Reshaping a nanobody against thioredoxin

The target was thioredoxin, a small redox protein with a pair of active-site cysteines.

Target sequence: MATTRQFSSFSDLLATTDKPLLVDFYADWCGPCRMMAPILEQVKKHLKSEVEVVKIDSERYPQLSSQYHVQALPTLILFHRGREVQRWEGVQPPEVLIDAIRRL

Starting nanobody: QVQLQESGGGLVQAGGSLRLSCAASGRTFSIYVVGWFRQAPGTEREFVAAIDWNSGSTYYADSVKGRFTISIDKAKNTVYLQMNSLKPEDTAVYYCAAYVYLTRYVLYAYWGQGTQVTVSS

Co-folded model of the target and the binder:
Amino acid sequence: MATTRQFSSFSDLLATTDKPLLVDFYADWCGPCRMMAPILEQVKKHLKSEVEVVKIDSERYPQLSSQYHVQALPTLILFHRGREVQRWEGVQPPEVLIDAIRRL
Amino acid sequence: QVQLQESGGGLVQAGGSLRLSCAASGRTFSIYVVGWFRQAPGTEREFVAAIDWNSGSTYYADSVKGRFTISIDKAKNTVYLQMNSLKPEDTAVYYCAAYVYLTRYVLYAYWGQGTQVTVSS
């Protein structure tokens, strides 16, 4: 709820953040998406200020899902310096996400 | 591996009703959720409604709550969108999408071809 963002607000976030940005595209009806919540908390706990984590509700903001060609849920996209650097479809273990962020 | 065909679109006067159908075929046992989306010319695609294939739990966009009802007939592998109190702003091509388990960890969307709904004033 608090992580739901307006379309222009997300574009501004991409333009202004220097640290890695991990974006989780989800929907409330998506069972596998619920598995990502505790995983993302582990990622945030481990990396703290090294990463920004944002969740995007595909139900409320389908235009962002369309813009980034999201066809599967959950979809995680890692941005760095305003550019997409990696994406994953489906639930990922925290180690995969942490390792990808650390390689930046 | 899931094919979807929408039907039931057409021209209707404001205040009227239409029922859209989304018939699914292929590997329908793998369907998790079916949703309806719409797109008017010059606009981005918009979520309308979704239904959990097995539980029947429903989800609606705020713009259609109280006017549209999504339902399922599993014996016919068909999802319906009952659209009441239609407004000109409901004019769009309506698409159904089926979200299908590829693995226990990922849902993939298959899309229909769309059906036109036109609401005249």
């Amino acid at each position: 709820m608090a992580t739901t963002r307006q379309f222009s607000s997300f574009s501004d976030l991409l333009a202004t953040t220097d640290k890695p940005l991990l974006v989780d595209f989800y929907a409330d009806w998506c069972g596998p998406c619920r598995m990502m919540a505790p995983i993302l908390e582990q990622v945030k706990k481990h990396l703290k200020s090294e990463v920004e984590v944002v969740k995007i509700d595909s139900e409320r903001y389908p235009q962002l899902s369309s813009q980034y060609h999201v066809q599967a849920l959950p979809t995680l996209i890692l941005f760095h310096r305003g550019r997409e650097v990696q994406r994953w479809e489906g639930v990922q273990p925290p180690e995969v996400l942490i390792d990808a962020i650390r390689r930046l | 591996q899931v094919q979807l065909q929408e039907s039931g679109g057409g021209l209707v006067q404001a205040g009227g009703s239409l029922r859209l159908s989304c018939a699914a075929s292929g590997r329908t046992f793998s369907i998790y959720v079916v949703g309806w989306f719409r797109q008017a010319p010059g606009t981005e695609r918009e979520f309308v409604a979704a239904i959990d294939w097995n539980s029947g739990s429903t989800y609606y966009a705020d713009s259609v709550k109280g006017r549209f009802t999504i339902s399922i007939d599993k014996a016919k592998n068909t999802v319906y969108l009952q659209m009441n109190s239609l407004k000109p702003e409901d004019t769009a091509v309506y698409y159904c999408a089926a979200y299908v388990y590829l693995t226990r960890y990922v849902l993939y969307a298959y899309w229909g071809q769309g059906t036109q709904v036109t609401v005249s004033s």

Residues are numbered sequentially along each chain, not by an antibody scheme. Every structure and effect described here was computed rather than measured.

The starting nanobody gathered Y32 (CDR1), V33 (CDR1), Y59 (CDR2) and Y99 (CDR3) around the target's loop residue W29. Its CDR3 made backbone hydrogen bonds from Y105, L107 and A109 to the target's V91, L73 and Q71, respectively. Framework residues E44 and F47 rested on the target's Q63 and E59. Each design below was made from the current lead, initially this nanobody, and all swaps were in the binder.

1. Y59T/V106S replaced the CDR2 tyrosine lying on the target's W29 and a CDR3 valine touching its E89 and G90. Once these swaps were introduced, the predicted interaction weakened. The nanobody adopted a different pose, with T59 against the target's M35 and P38 and S106 grazing Q71 and A72. Smaller, polar side chains may have held the original placement less well.

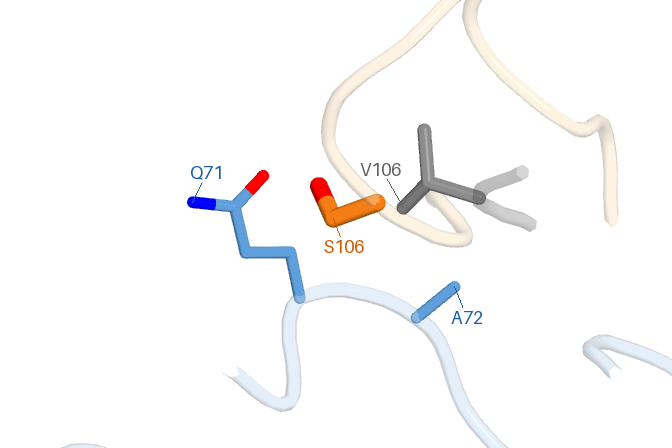
V106S near target Q71 and A72, with the old binder laid onto the new pose (old side chain gray, new orange, target residues blue). The close-ups each come from a single predicted structure, whose polar contacts are dashed; the text follows the consensus of the predictions, so the two can differ.

2. Y101P/Y105N changed two CDR3 tyrosines: Y101 touched the target's P32, while Y105 covered its M35 and V91. Versus the current lead, this design was predicted to bind worse. It had no reliable pose. Losing both rings from this nonpolar patch was a plausible cause, though proline could also have bent the loop.

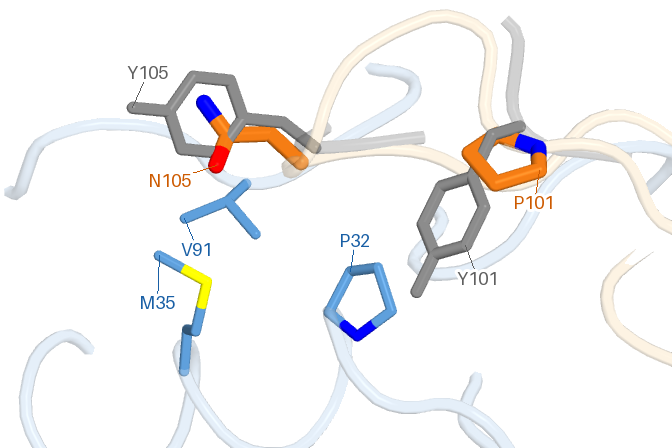
Y101P and Y105N with target P32, M35 and V91.

3. Y105N/Y108R again replaced the ring over the target's M35 and V91, along with the CDR3 tyrosine against its Q71 and A72. These CDR3 swaps greatly weakened modelled binding. No dependable placement emerged. Y105N, shared with the previous design, was a suspect, since a short amide covers nonpolar surface poorly.

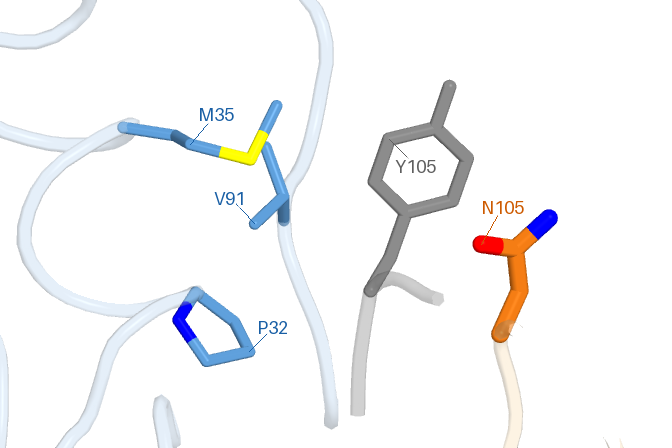
Y105N laid onto the earlier pose, beside target P32, M35 and V91.

4. R104P/A109I altered a CDR3 arginine that only brushed the target's P32, and the alanine whose backbone bonded to its Q71. Given these swaps, the model expected much improved binding. I109 kept the bond and added packing against Q71 and A72, while P104 lightly touched P32 and M35. Isoleucine probably supplied surface that alanine lacked, and proline may have stiffened the loop, but their contributions were not separated. This design became the current lead.

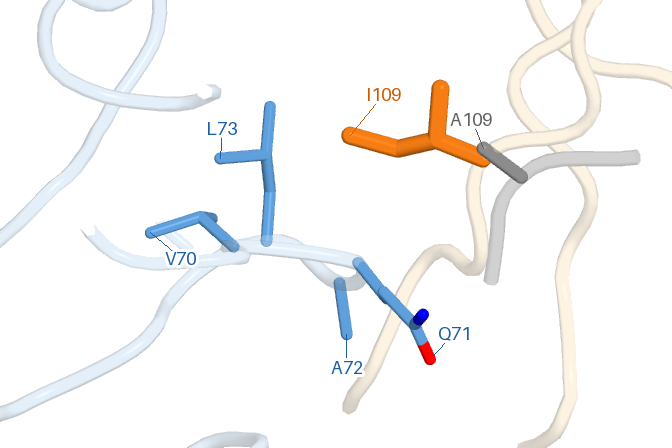
A109I with target V70, Q71, A72 and L73.

5. Y105G/I109L removed the side chain covering the target's M35 and V91 and reshaped the one against its Q71 and A72. The predicted effect on binding was strongly detrimental. The pose was uncertain. Glycine offers no side-chain packing and loosens a backbone, while leucine branches farther out than isoleucine, so either could have unsettled CDR3.

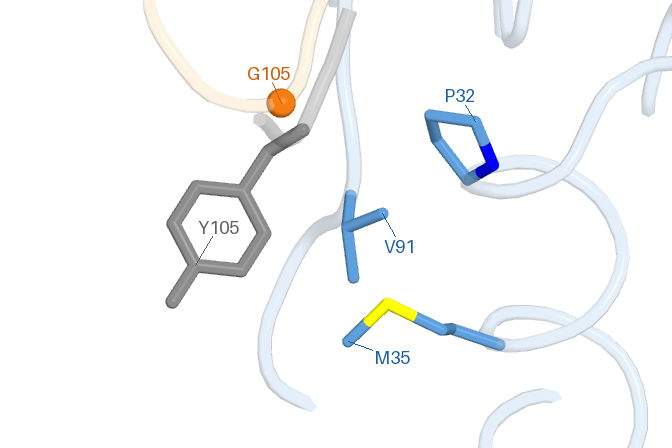
Y105G with target P32, M35 and V91.

6. Y105W/L107I enlarged the ring on the target's M35 and V91 and changed the CDR3 leucine that touched C30 and P32 and bonded to the backbone of L73. Once both were introduced, the modelled interaction weakened sharply. Both positions kept their contacts, although the binder's I109 lost its packing on the target's A72. The contacts explained little of so large a drop.

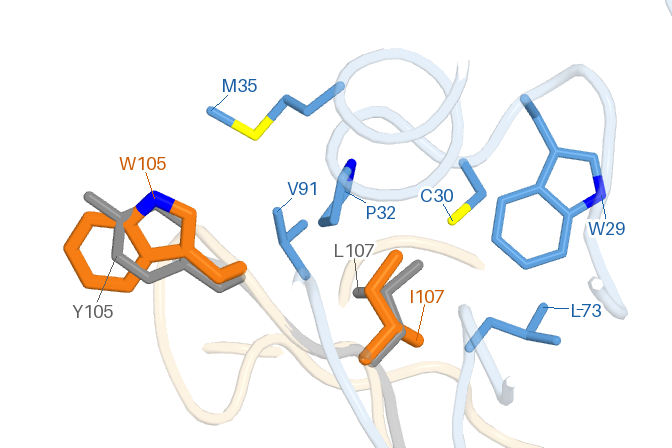
Y105W and L107I with target W29, C30, P32, M35, L73 and V91.

7. A50V/Y99L changed a CDR2 alanine that grazed the target's E59 and the CDR3 tyrosine spanning its W29 and L73. Versus the current lead, the design was expected to bind far worse. It could not be placed with confidence. Leucine may have been too short to span those residues, or valine may have crowded its surroundings.

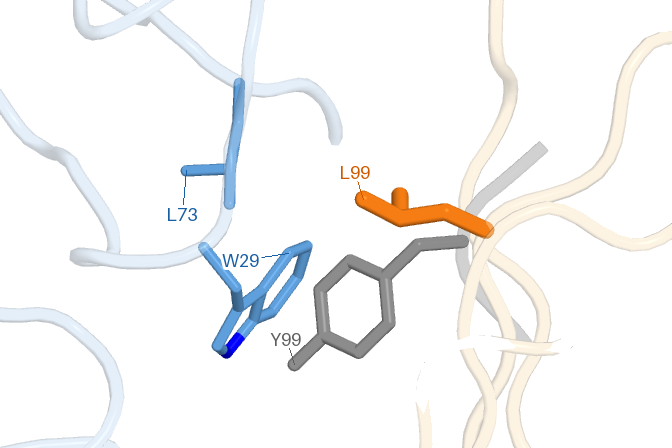
Y99L laid onto the earlier pose, beside target W29 and L73.

8. Y32W/Y105F replaced the CDR1 tyrosine that lay on the target's W29 and hydrogen-bonded to its backbone, plus the tyrosine over M35 and V91. These aromatic swaps greatly weakened predicted binding. No trustworthy pose resulted. Both removed a hydroxyl, and tryptophan added bulk, suggesting that an aromatic ring alone was not enough in at least one position.

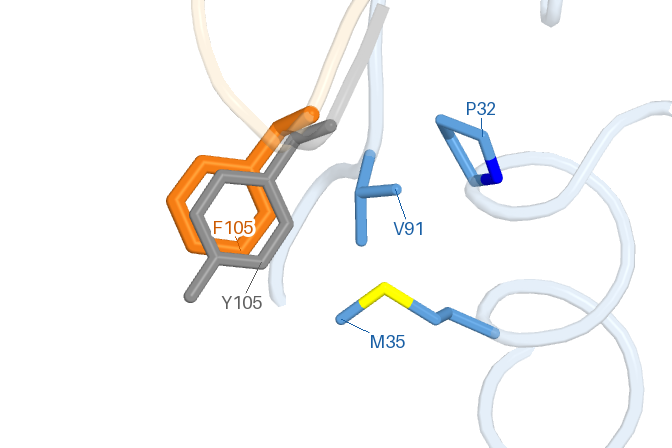
Y105F with target P32, M35 and V91.

9. V33A/D52L/Y108R changed a CDR1 valine on the target's W29, a CDR2 aspartate without steady contact, and the tyrosine that now both touched and hydrogen-bonded to Q71. Given these swaps, the model expected improved binding. A33 still touched W29, L52 joined it, and R108 lay against Q71 and bonded to its backbone. The binder's Y32 gained a hydrogen bond to the target's G31 backbone, while its E44 lost one to Q63. Leucine plausibly suited the tryptophan ring better than a charged aspartate, though no swap was isolated. This became the current lead.

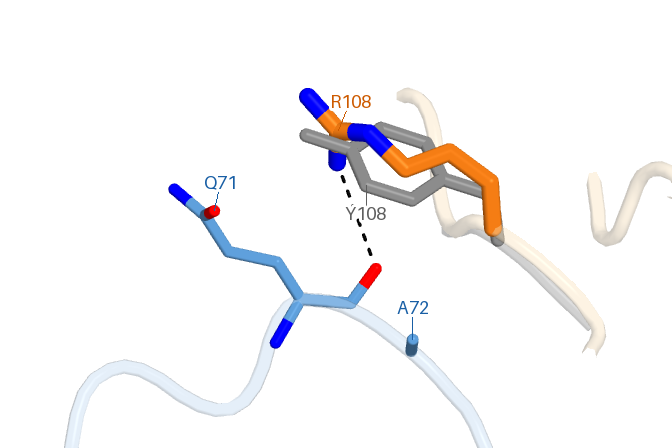
Y108R with target Q71 and A72.

10. Y101P/Y105N/L107I changed three CDR3 residues, which touched the target's P32, its M35 and V91, and its C30 and P32, respectively. The computed effect on binding was highly detrimental. P101 made no steady contact, N105 lost M35, I107 lost C30, and R108 lost its bond to the target's Q71. The backbone bonds to V91 and L73 survived, suggesting that they needed side-chain packing around them.

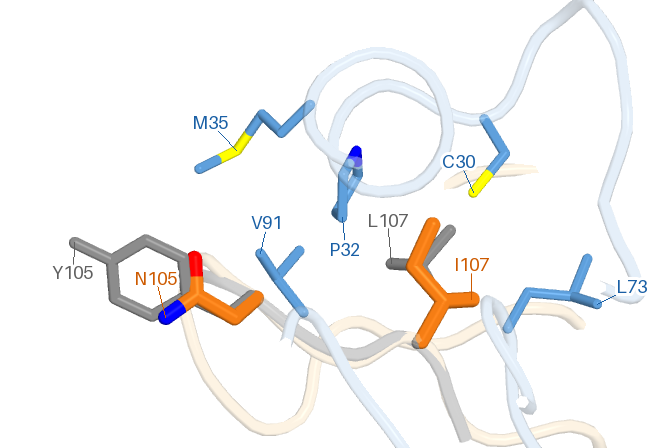
Y105N and L107I with target C30, P32, M35, L73 and V91.

11. F29S/I109L replaced a CDR1 phenylalanine with no steady target contact and the isoleucine against the target's Q71 and A72. Once these swaps were introduced, the predicted interaction became much weaker. The placement was unreliable. I109L had now appeared in two poor designs, hinting that branching mattered, but the binder's F29 may also have supported CDR1 from within.

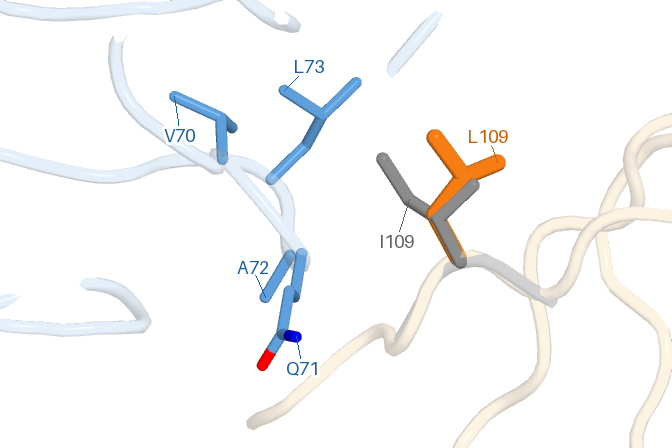
I109L laid onto the earlier pose, beside target V70, Q71, A72 and L73.

12. Y101E/L102R put charges into CDR3, replacing the tyrosine on the target's P32 and a leucine with no steady contact. Versus the current lead, this design was predicted to bind better. Neither new residue held a target contact. The binder's E44 regained its hydrogen bond to Q63, while R108 lost its bond to the Q71 backbone. These changes did not clearly explain the gain, but the ring at 101 was evidently dispensable here. The design became the current lead.

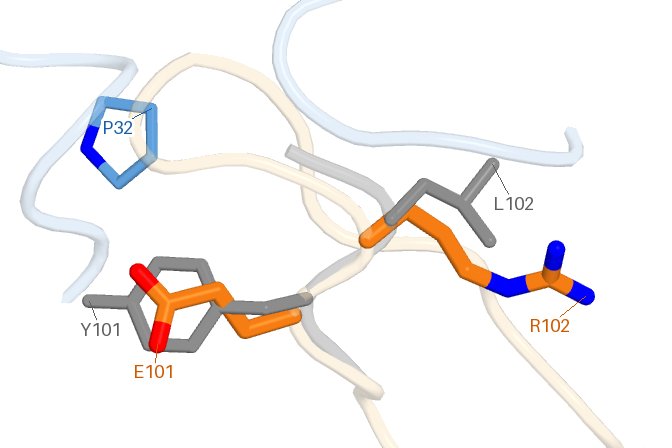
Y101E and L102R near target P32.

13. Y59L/L107W exchanged the tyrosine on the target's W29 and the leucine against its C30 and P32. These CDR2 and CDR3 swaps greatly weakened modelled binding. No convincing pose was found. Tryptophan may have been too large to let position 107 keep its backbone bond to the target's L73, though Y59L could also have contributed.

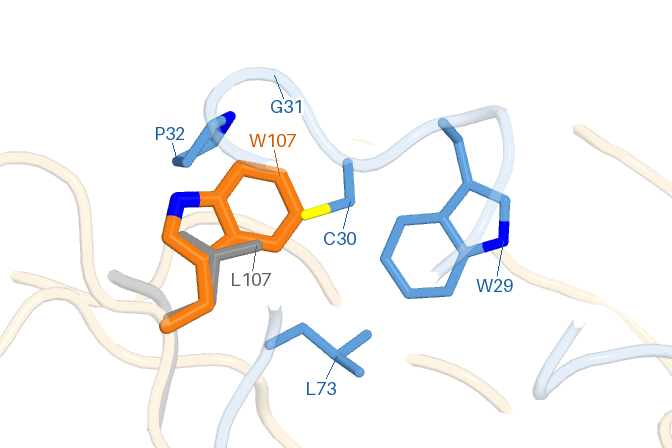
L107W with target W29, C30, G31, P32 and L73.

14. Y32M/Y105L replaced the tyrosine that touched the target's W29 and bonded to the W29 and G31 backbones, and the tyrosine over M35 and V91. Given these swaps, the model expected diminished binding. M32 made no steady contact, whereas L105 kept its predecessor's. New contacts from the binder's L107 to W29 and R108 to Q71 did not compensate. Methionine's lack of a hydroxyl was one likely cost.

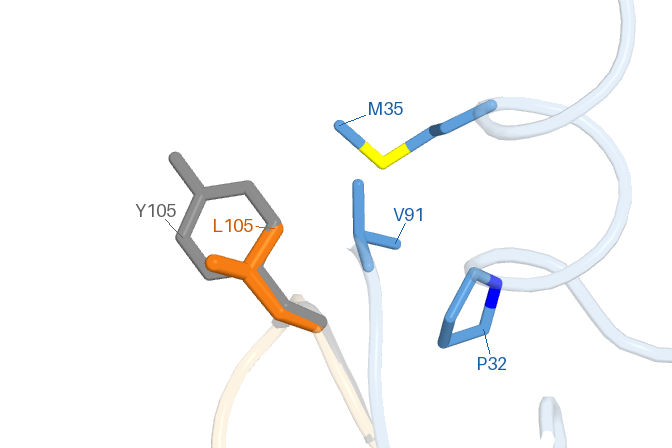
Y105L with target P32, M35 and V91.

15. Y59N/V106I/R108Q changed the tyrosine on the target's W29, the valine on its G90, and the arginine that now formed a salt bridge with E89. The predicted effect on binding was about neutral. N59 hydrogen-bonded to the target's E59, I106 reached E89 as well as G90, and Q108 bonded to the Q71 backbone. New contacts apparently offset those lost, and the current lead stayed.

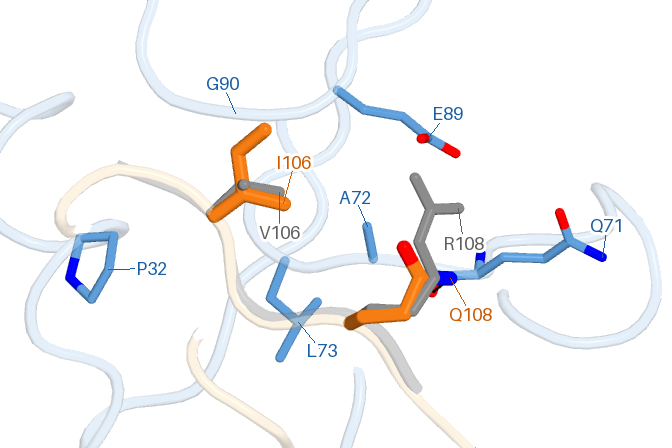
V106I and R108Q with target P32, Q71, A72, L73, E89 and G90.

16. A33V/Y59H/Y105L altered two residues on the target's W29 and the tyrosine over its M35 and V91. Once all three were introduced, the modelled interaction weakened sharply. V33 and L105 kept the existing contacts, but H59 left W29 and only skimmed the target's E59. Unlike N59, it gained no hydrogen bond in exchange, which may explain part of the loss.

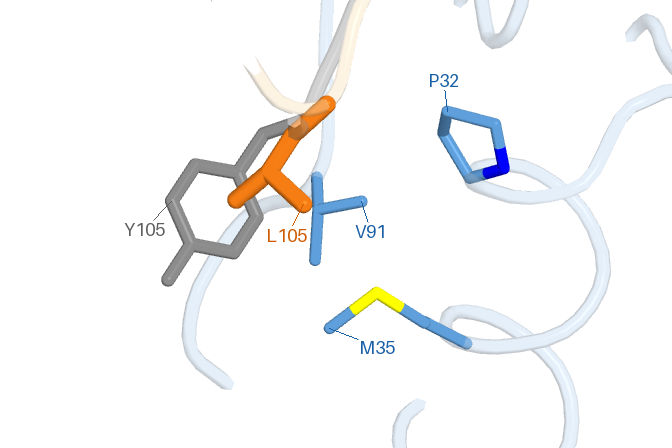
Y105L with target P32, M35 and V91.

17. L52F/Y99K changed the leucine on the target's W29 and the tyrosine spanning W29 and L73. Versus the current lead, the design was expected to bind worse. F52 still touched W29. K99 kept L73, formed a salt bridge with the target's E59 and bonded to its D28 backbone, and the framework gained contacts too. However, binder positions 32, 33 and 99 all lost W29, suggesting that the new contacts could not replace packing around that ring.

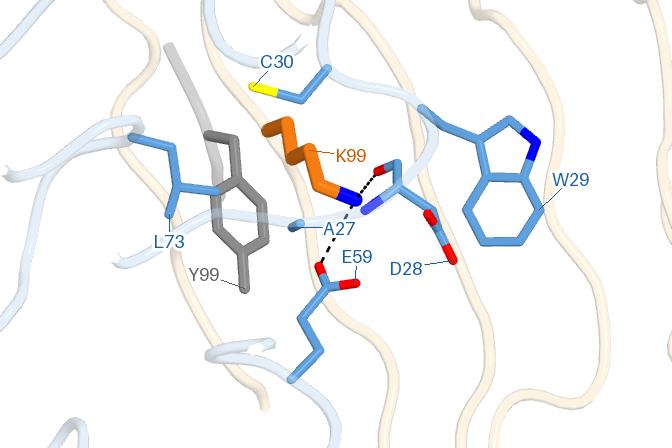
Y99K with target A27, D28, W29, C30, E59 and L73.

Design 12 was the best overall, carrying V33A/D52L/Y101E/L102R/R104P/Y108R/A109I. Its interface was confidently modelled, and its predicted binding was far better than the starting nanobody's.

Final sequence: QVQLQESGGGLVQAGGSLRLSCAASGRTFSIYAVGWFRQAPGTEREFVAAILWNSGSTYYADSVKGRFTISIDKAKNTVYLQMNSLKPEDTAVYYCAAYVERTPYVLRIYWGQGTQVTVSS

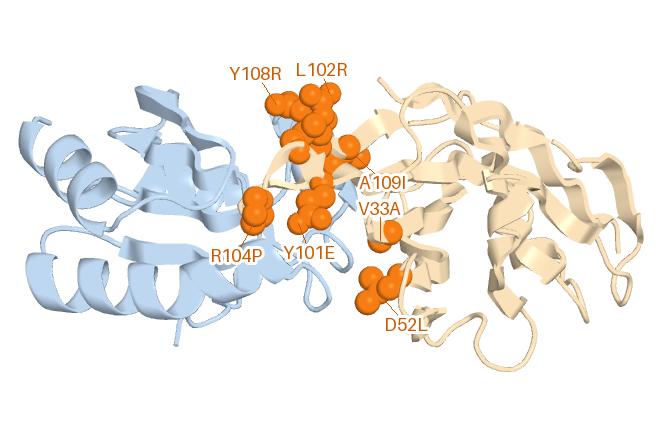
The final complex, with the target pale blue, the binder pale orange and side chains that differ from the start as orange spheres.

The predictions favor a binder that surrounds the target's W29 with aromatic and nonpolar side chains: Y32, A33, L52, Y59 and Y99, with Y32 also hydrogen-bonding to the W29 and G31 backbones. They favor CDR3 backbone bonds to the target's V91, L73 and Q71, supported by tyrosine at 105 over M35 and V91, leucine at 107 against C30 and P32, and isoleucine at 109 against Q71 and A72. Positions 101 and 102 can carry charges, and 108 accepts a long polar side chain such as arginine or glutamine.

They argue against trading W29 packing at 99 for charged contacts, or replacing Y32, Y105, L107 or I109, even with close relatives. Because swaps always came in groups, these preferences remain inferences about individual positions.